Tuning a minibinder against a four-helix bundle copper-binding protein

The starting design is a 69-residue minibinder that lays three helices and a loop against the helices of a four-helix bundle copper-binding protein from Rikenellaceae. The binding comparisons and structures here are all predictions, with no experimental measurements behind them.

Target, possibly one domain of the protein: MIMEDNILSLLNSIYECQSACKYCFNACLEEERIDMMRRCIKRTVECAEICEHTASSLAYTGDFTHEVLSICIKACEECAAECRKHNHLHCMECAKSCSECAEACHDYMDEYRKIA

Starting binder: FDDELLRRFVRWLNSDDDDPEEYDELFREVRRQFRELLREDDDDDDDDDDERAASRFMRRLIRLARAAA

The two are predicted to dock like this:
Amino acid sequence: MIMEDNILSLLNSIYECQSACKYCFNACLEEERIDMMRRCIKRTVECAEICEHTASSLAYTGDFTHEVLSICIKACEECAAECRKHNHLHCMECAKSCSECAEACHDYMDEYRKIA
Amino acid sequence: FDDELLRRFVRWLNSDDDDPEEYDELFREVRRQFRELLREDDDDDDDDDDERAASRFMRRLIRLARAAA
Repeated sequence: MIMEDNILSLLNSIYECQSACKYCFNACLEEERIDMMRRCIKRTVECAEICEHTASSLAYTGDFTHEVLSICIKACEECAAECRKHNHLHCMECAKSCSECAEACHDYMDEYRKIA
Repeated sequence: FDDELLRRFVRWLNSDDDDPEEYDELFREVRRQFRELLREDDDDDDDDDDERAASRFMRRLIRLARAAA
């Protein structure tokens, strides 16, 4: 089913974003100036948490698909925006992954509405 | 290790305090505790272990933040 493949692809994108946030969090703790990473640390924790709940909700029933994806998009965009303020490789990679996840969520919501 | 250290870290995350010299020891100890979590899970250099350690640390930070609320 093409619909089932779309959900699996979206879940993979969300998991990849979650992994990028965890990696960035780890890298922030290794920085010489942890104090400069305060907002990145907060955003990566928030984003990873929201990604996990979004994936769980979609995988179980999907009854709140629009709501959970809307929140996930916002969290990923906020995390990406904060990470872009820093020139560290881990921040730039996290911003890229979060932006790609937000796009995947947005595209899935558009496709979901056409089918529903 | 001691949740009091992590509670101080959570308070710092939520603070406006911009004096980083007062927090140098806090950051050093948080980094040390995180590295100990990495070693507790395994003595292998596996990227999966790093992700697992991050998840554990993030969850502990969130729990301590809820308790302070």

The binder's first helix rests on target Leu29 and the stretch from Ile34 to Lys42, and the following loop hydrogen-bonds to target Arg38. Its second helix covers target residues from Asn26 to Asp35, while the third runs from Ser19 past Phe25 to Val45 and Glu49. Each candidate adds substitutions to the running best, initially this design, and is discarded unless it improves on it.

The first candidate combines F9M and V30L. Phe9, in the first helix, lies against target Leu29, which Val30 in the second helix only grazes. Predicted affinity decreases sharply. No reliable pose emerges, so the contacts cannot tell us whether the lost ring or the bulkier leucine is responsible.

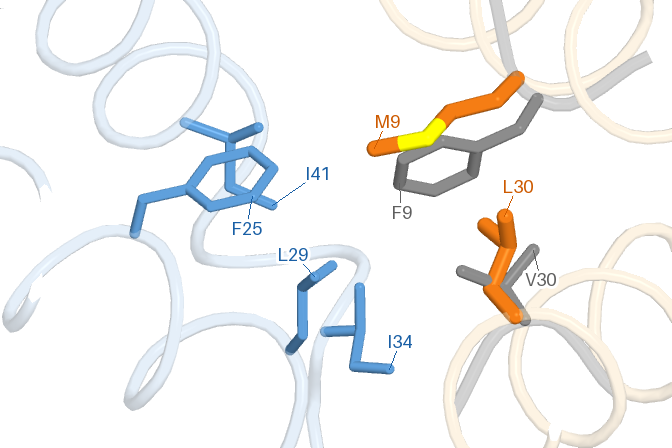
F9M and V30L near target Leu29, with old side chains in gray, new ones in orange and target residues in blue. Throughout, dashed lines are the polar contacts of just the one model drawn; the text counts only contacts that most of the models share.

F34Y adds a hydroxyl to a second-helix ring that sits on target Asn26 and Leu29. Predicted affinity is essentially unchanged. Tyrosine keeps the packing and hydrogen-bonds to Asn26, but binder Asp50 loses its backbone bond to that residue, and Phe9 and Leu13 lose some packing. Gains and losses may cancel.

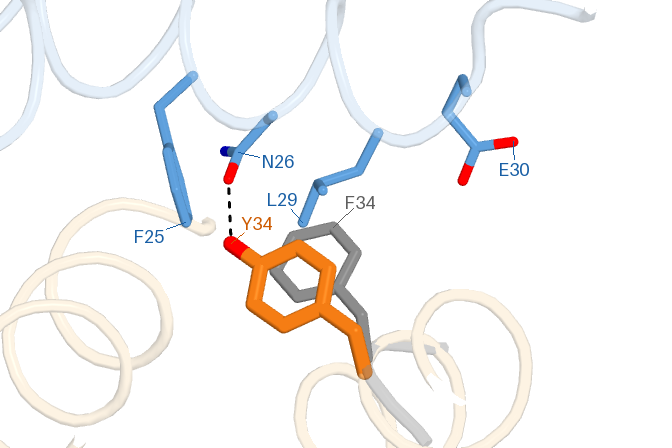
F34Y beside target Asn26 and Leu29.

F27Y makes the same change earlier in the helix, where Phe27 meets target Ile34 and Asp35. This candidate is inferior by the score. Its pose is uncertain, although one possibility is that the site cannot accommodate a hydroxyl without burying it unpaired.

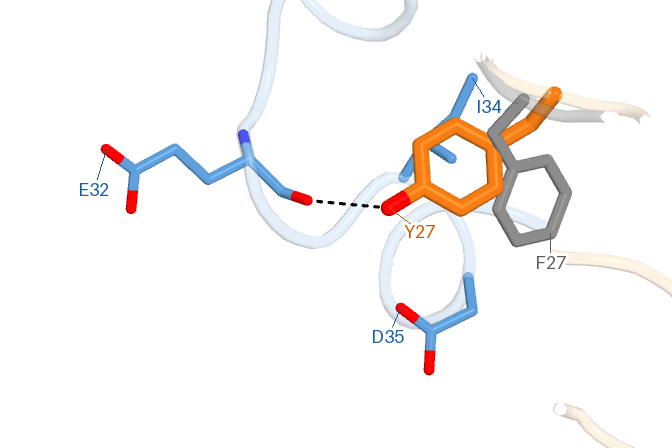
F27Y beside target Ile34 and Asp35.

P20A replaces a proline that touches target Asp35 from the start of the second helix. Predicted affinity holds steady. Alanine makes the same contact, suggesting that the proline ring is dispensable.

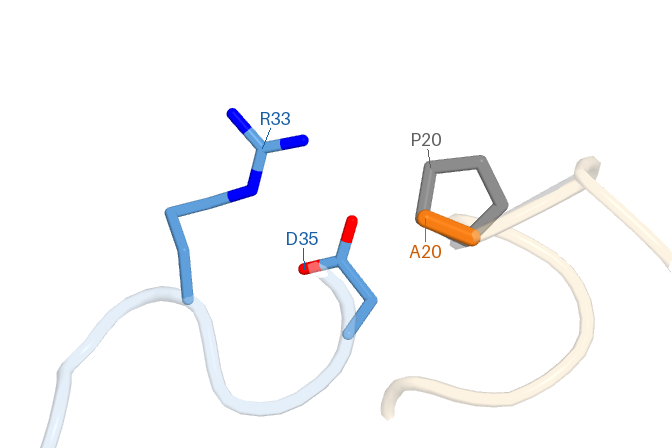
P20A near target Arg33 and Asp35.

In the third helix, D50I exchanges an aspartate that has a backbone hydrogen bond with target Asn26. Predicted affinity increases, and this candidate becomes the running best. Isoleucine packs against target Tyr23 and Asn26. Covering an aromatic ring with a nonpolar side chain probably outweighs both the lost bond and binder Leu13's lost contact with target Arg38.

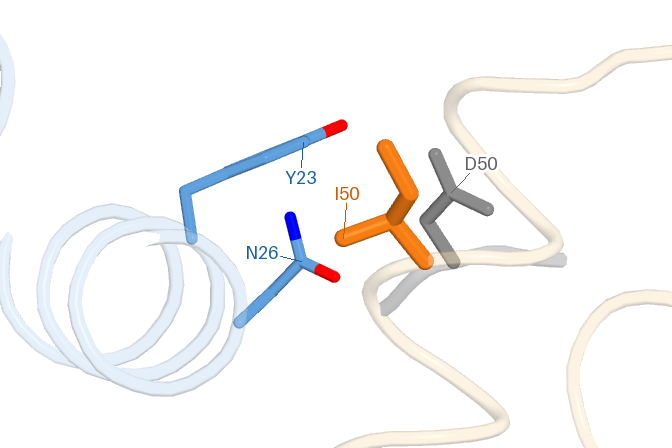
D50I beside target Tyr23 and Asn26.

One turn along, A54E puts a long, charged side chain where alanine sits against target Lys22. Predicted affinity is much lower. The glutamate hydrogen-bonds to target Asn26, but binder Ile50 loses its packing and Glu51 loses its bond to target Ser19. The larger residue seems to pry this part of the helix away.

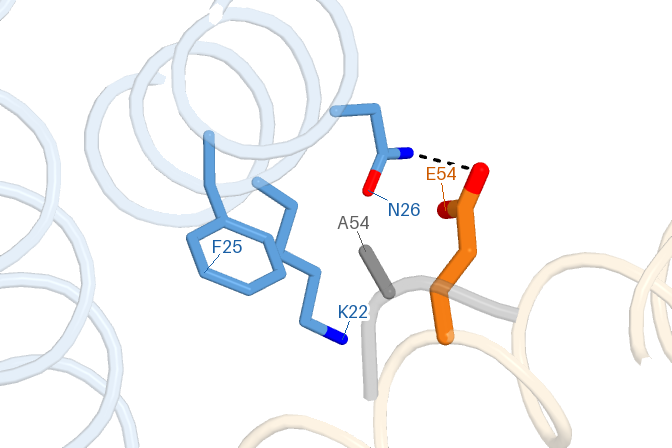
A54E among target Lys22, Phe25 and Asn26.

The next candidate pairs I50M with E51M. Ile50 covers target Tyr23 and Asn26, while Glu51 touches Ser19, Lys22 and Tyr23 and hydrogen-bonds to the serine. The pair is expected to reduce affinity. The methionines reach the same target residues, and binder Ala54 gains contact with target Phe25, but the Ser19 bond disappears. That loss could be the cause, as could methionine's greater flexibility.

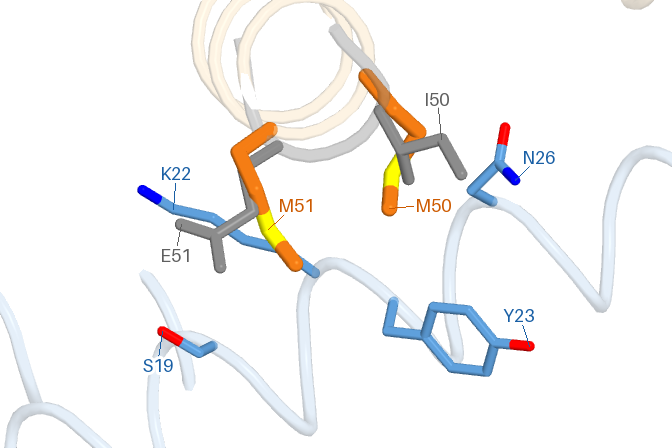
I50M and E51M along target Ser19, Lys22, Tyr23 and Asn26.

D47E lengthens a third-helix residue that has a backbone hydrogen bond with target Tyr23. The score is about level. The bond persists, so the extra methylene appears to matter little.

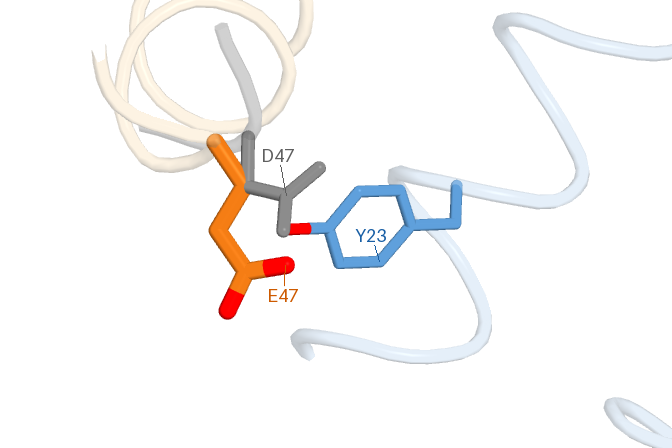
D47E beside target Tyr23.

W12E and I62H alter separate patches. Trp12, in the first helix, spans target Ile34, Asp35 and Arg38, and Ile62, in the third, rests on Val45 and Glu49. Predicted affinity decreases steeply. The model finds no dependable pose. Both substitutions make a hydrophobic contact residue more polar, and either could be damaging.

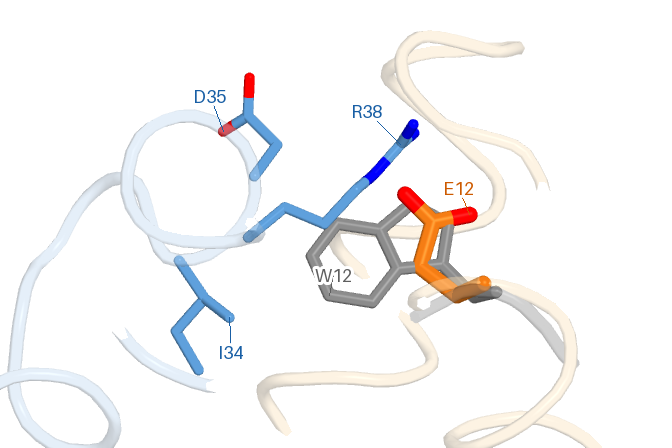
W12E near target Ile34, Asp35 and Arg38, with the variant laid onto the earlier design's pose.

F34Y and D47E now return together. In the running best, Phe34 touches target Phe25, Asn26 and Leu29, and Asp47 has its backbone bond with Tyr23. Predicted affinity is higher, and both substitutions are carried forward. Tyr34 hydrogen-bonds to Asn26 and stays on Leu29, binder Ala54 picks up target Phe25, and Glu47 has no lasting contact. The tyrosine's bond may pay off now that residue 50 no longer bonds to Asn26, but neither substitution helped alone and the credit cannot be assigned.

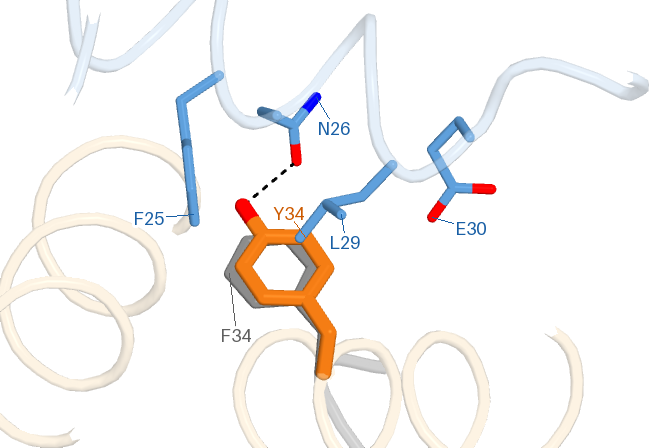
F34Y with target Phe25, Asn26 and Leu29.

L13V shortens a first-helix leucine lying on target Ile41, while Y34R replaces the tyrosine on Asn26 and Leu29. The candidate is far inferior by the score. Arg34 keeps those contacts and adds a salt bridge to target Glu30, but Val13 shifts to target Lys42, and binder Arg31, Glu51 and Ala54 each lose an interaction. Either substitution may have unsettled the fit, and the new salt bridge evidently does not compensate.

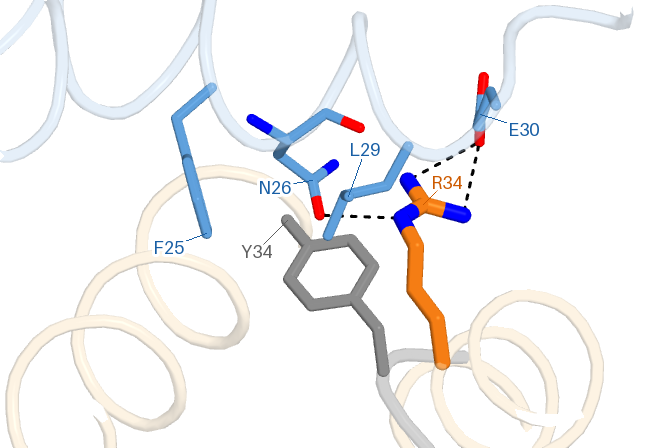
Y34R near target Asn26, Leu29 and Glu30.

E36R reverses the charge of a second-helix residue with no persistent target contact. Predicted affinity barely moves. The arginine also stays clear of the target, which probably explains the indifference.

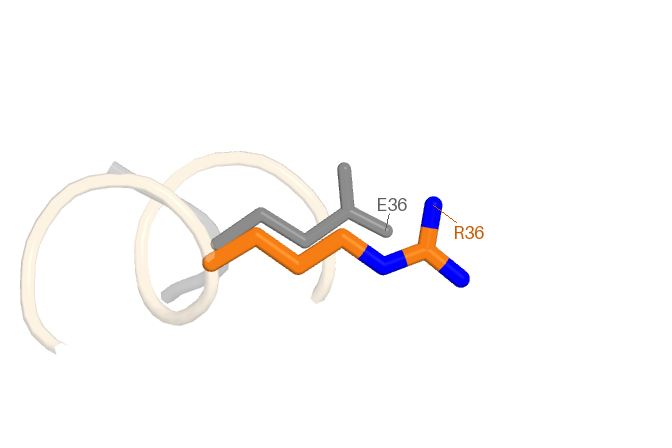
E36R, with no target residue close enough to draw.

S55G removes a third-helix side chain that hydrogen-bonds to target Lys22. The score stays about the same. Glycine only brushes the lysine, while binder Met58 gains contact with target Thr44. The serine's bond may be worth little, or the added packing may offset its loss.

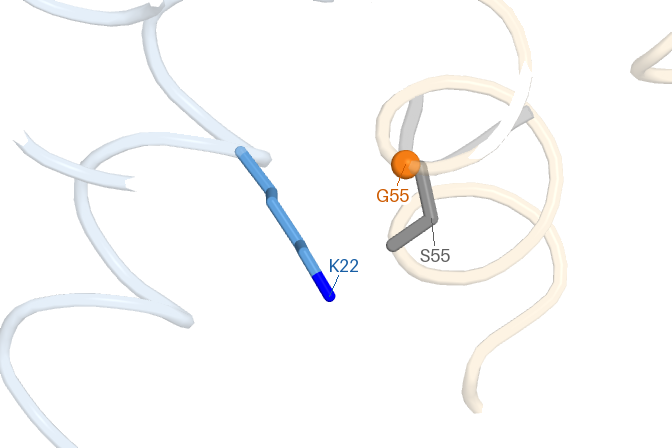
S55G beside target Lys22.

D16E and R31K both preserve charge. Asp16, in the loop, skims target Arg38, while second-helix Arg31 touches Ile34 and hydrogen-bonds to the backbone of Leu29 and Glu31. No real change in affinity is predicted. Glu16 remains peripheral, and Lys31 trades the Leu29 bond for packing while keeping the other contacts, apparently an even exchange.

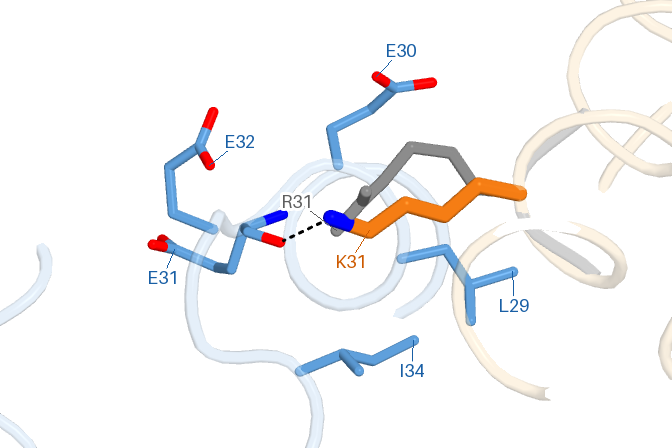
R31K near target Leu29, Glu31 and Ile34.

F1M changes the binder's first residue and R52E reverses a charge in its third helix, both at positions without stable target contacts. Together they are expected to enhance affinity, and the candidate becomes the running best. Neither new residue engages the target, but binder Leu13 regains target Arg38 and binder Arg66 forms a salt bridge with target Glu49. The effect seems indirect, and the contacts do not reveal which substitution produces it.

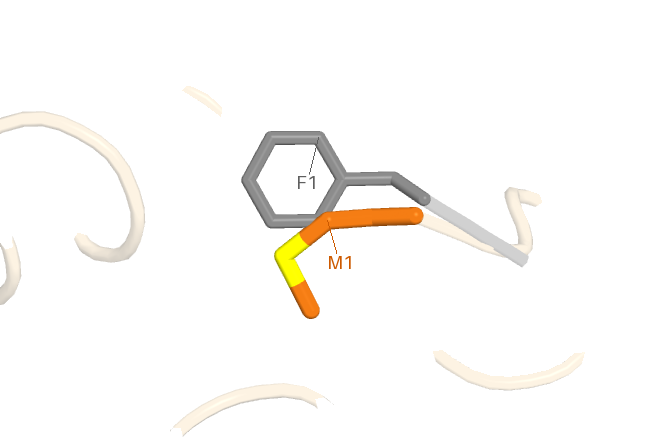
F1M, with no target residue close enough to draw.

F9Y and I62T introduce hydroxyls where Phe9 meets target Leu29 and Ile62 meets Val45 and Glu49. Predicted affinity is far lower. Tyr9 makes only glancing contacts, and Thr62 hydrogen-bonds to Glu49 but leaves Val45. Weaker hydrophobic packing at either site is a plausible cause.

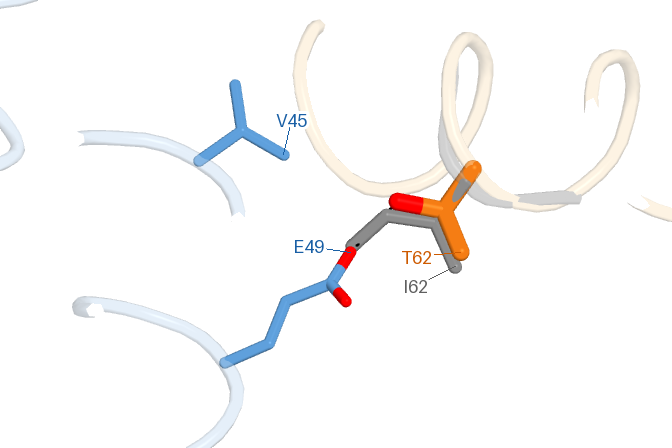
I62T beside target Val45 and Glu49.

M58Y and I62K change neighboring turns of the third helix. Met58 nestles among target Lys22, Phe25, Val45 and Ala48, next to Ile62 on Val45 and Glu49. A large decrease in affinity is predicted. Tyr58 loses Lys22 and Phe25, while Lys62 leaves Val45 and takes over binder Arg66's salt bridge with Glu49. The pair seems to sacrifice close packing for an ionic contact the binder already had.

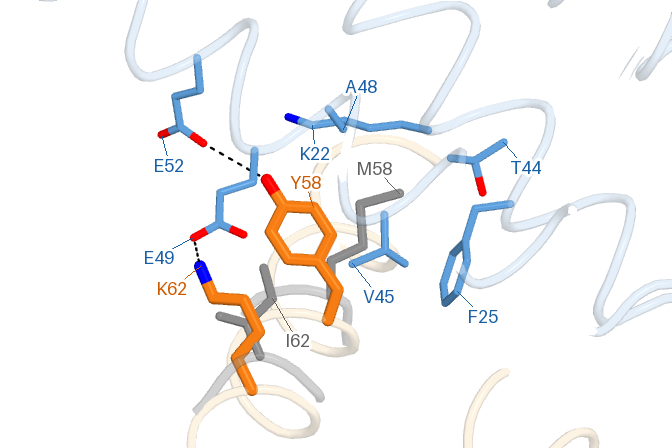
M58Y and I62K among target Lys22, Phe25, Val45, Ala48 and Glu49.

R8E reverses a first-helix charge that makes no sustained contact with the target. Predicted affinity decreases. Glu8 makes none either, though binder Leu13 slips off target Arg38. The contacts explain little, but a more negative helix might be less stable or less suited to the target's acidic residues.

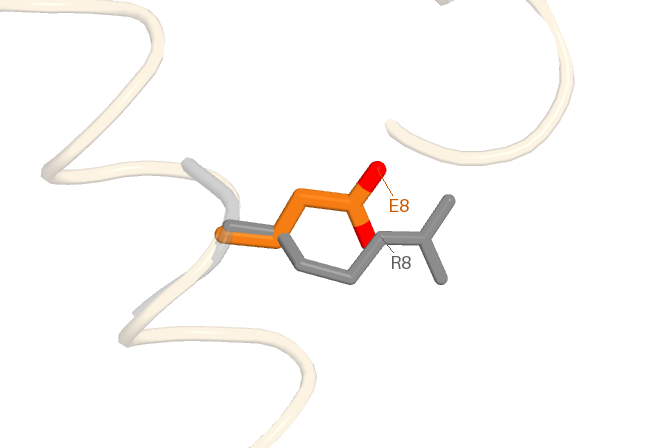
R8E, with no target residue close enough to draw.

The best design overall carries F1M, F34Y, D47E, D50I and R52E. Its modelled interface is confident, and its predicted affinity is much higher than that of the start.

Final binder: MDDELLRRFVRWLNSDDDDPEEYDELFREVRRQYRELLREDDDDDDEDDIEEAASRFMRRLIRLARAAA

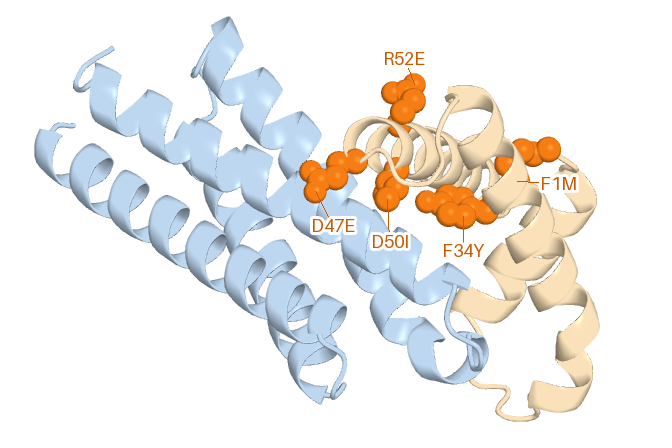
The final complex, with the target in pale blue, the binder in pale orange and side chains that differ from the start as orange spheres.

For this target, the predictions favor broad hydrophobic packing edged with polar contacts. On the binder, that means phenylalanines at 9 and 27, Trp12 and Leu13 over target Leu29, Ile34, Arg38 and Ile41, with Met58 and Ile62 on the patch around target Phe25 and Val45. Most of these were changed only in pairs, so their individual importance is uncertain. The clearest single gain is isoleucine at 50, against target Tyr23. Position 54 appears to need a small side chain, while 34 suits an aromatic ring, with tyrosine able to bond to target Asn26. Binder Glu51 and Arg66 supply polar partners for target Ser19 and Glu49.

The predictions tolerate the changes tried at binder positions 16, 20, 31, 36, 47 and 55. They disfavor a hydroxyl on the ring at 27, glutamate at 8 or 54, and giving up close packing for a new hydrogen bond or salt bridge.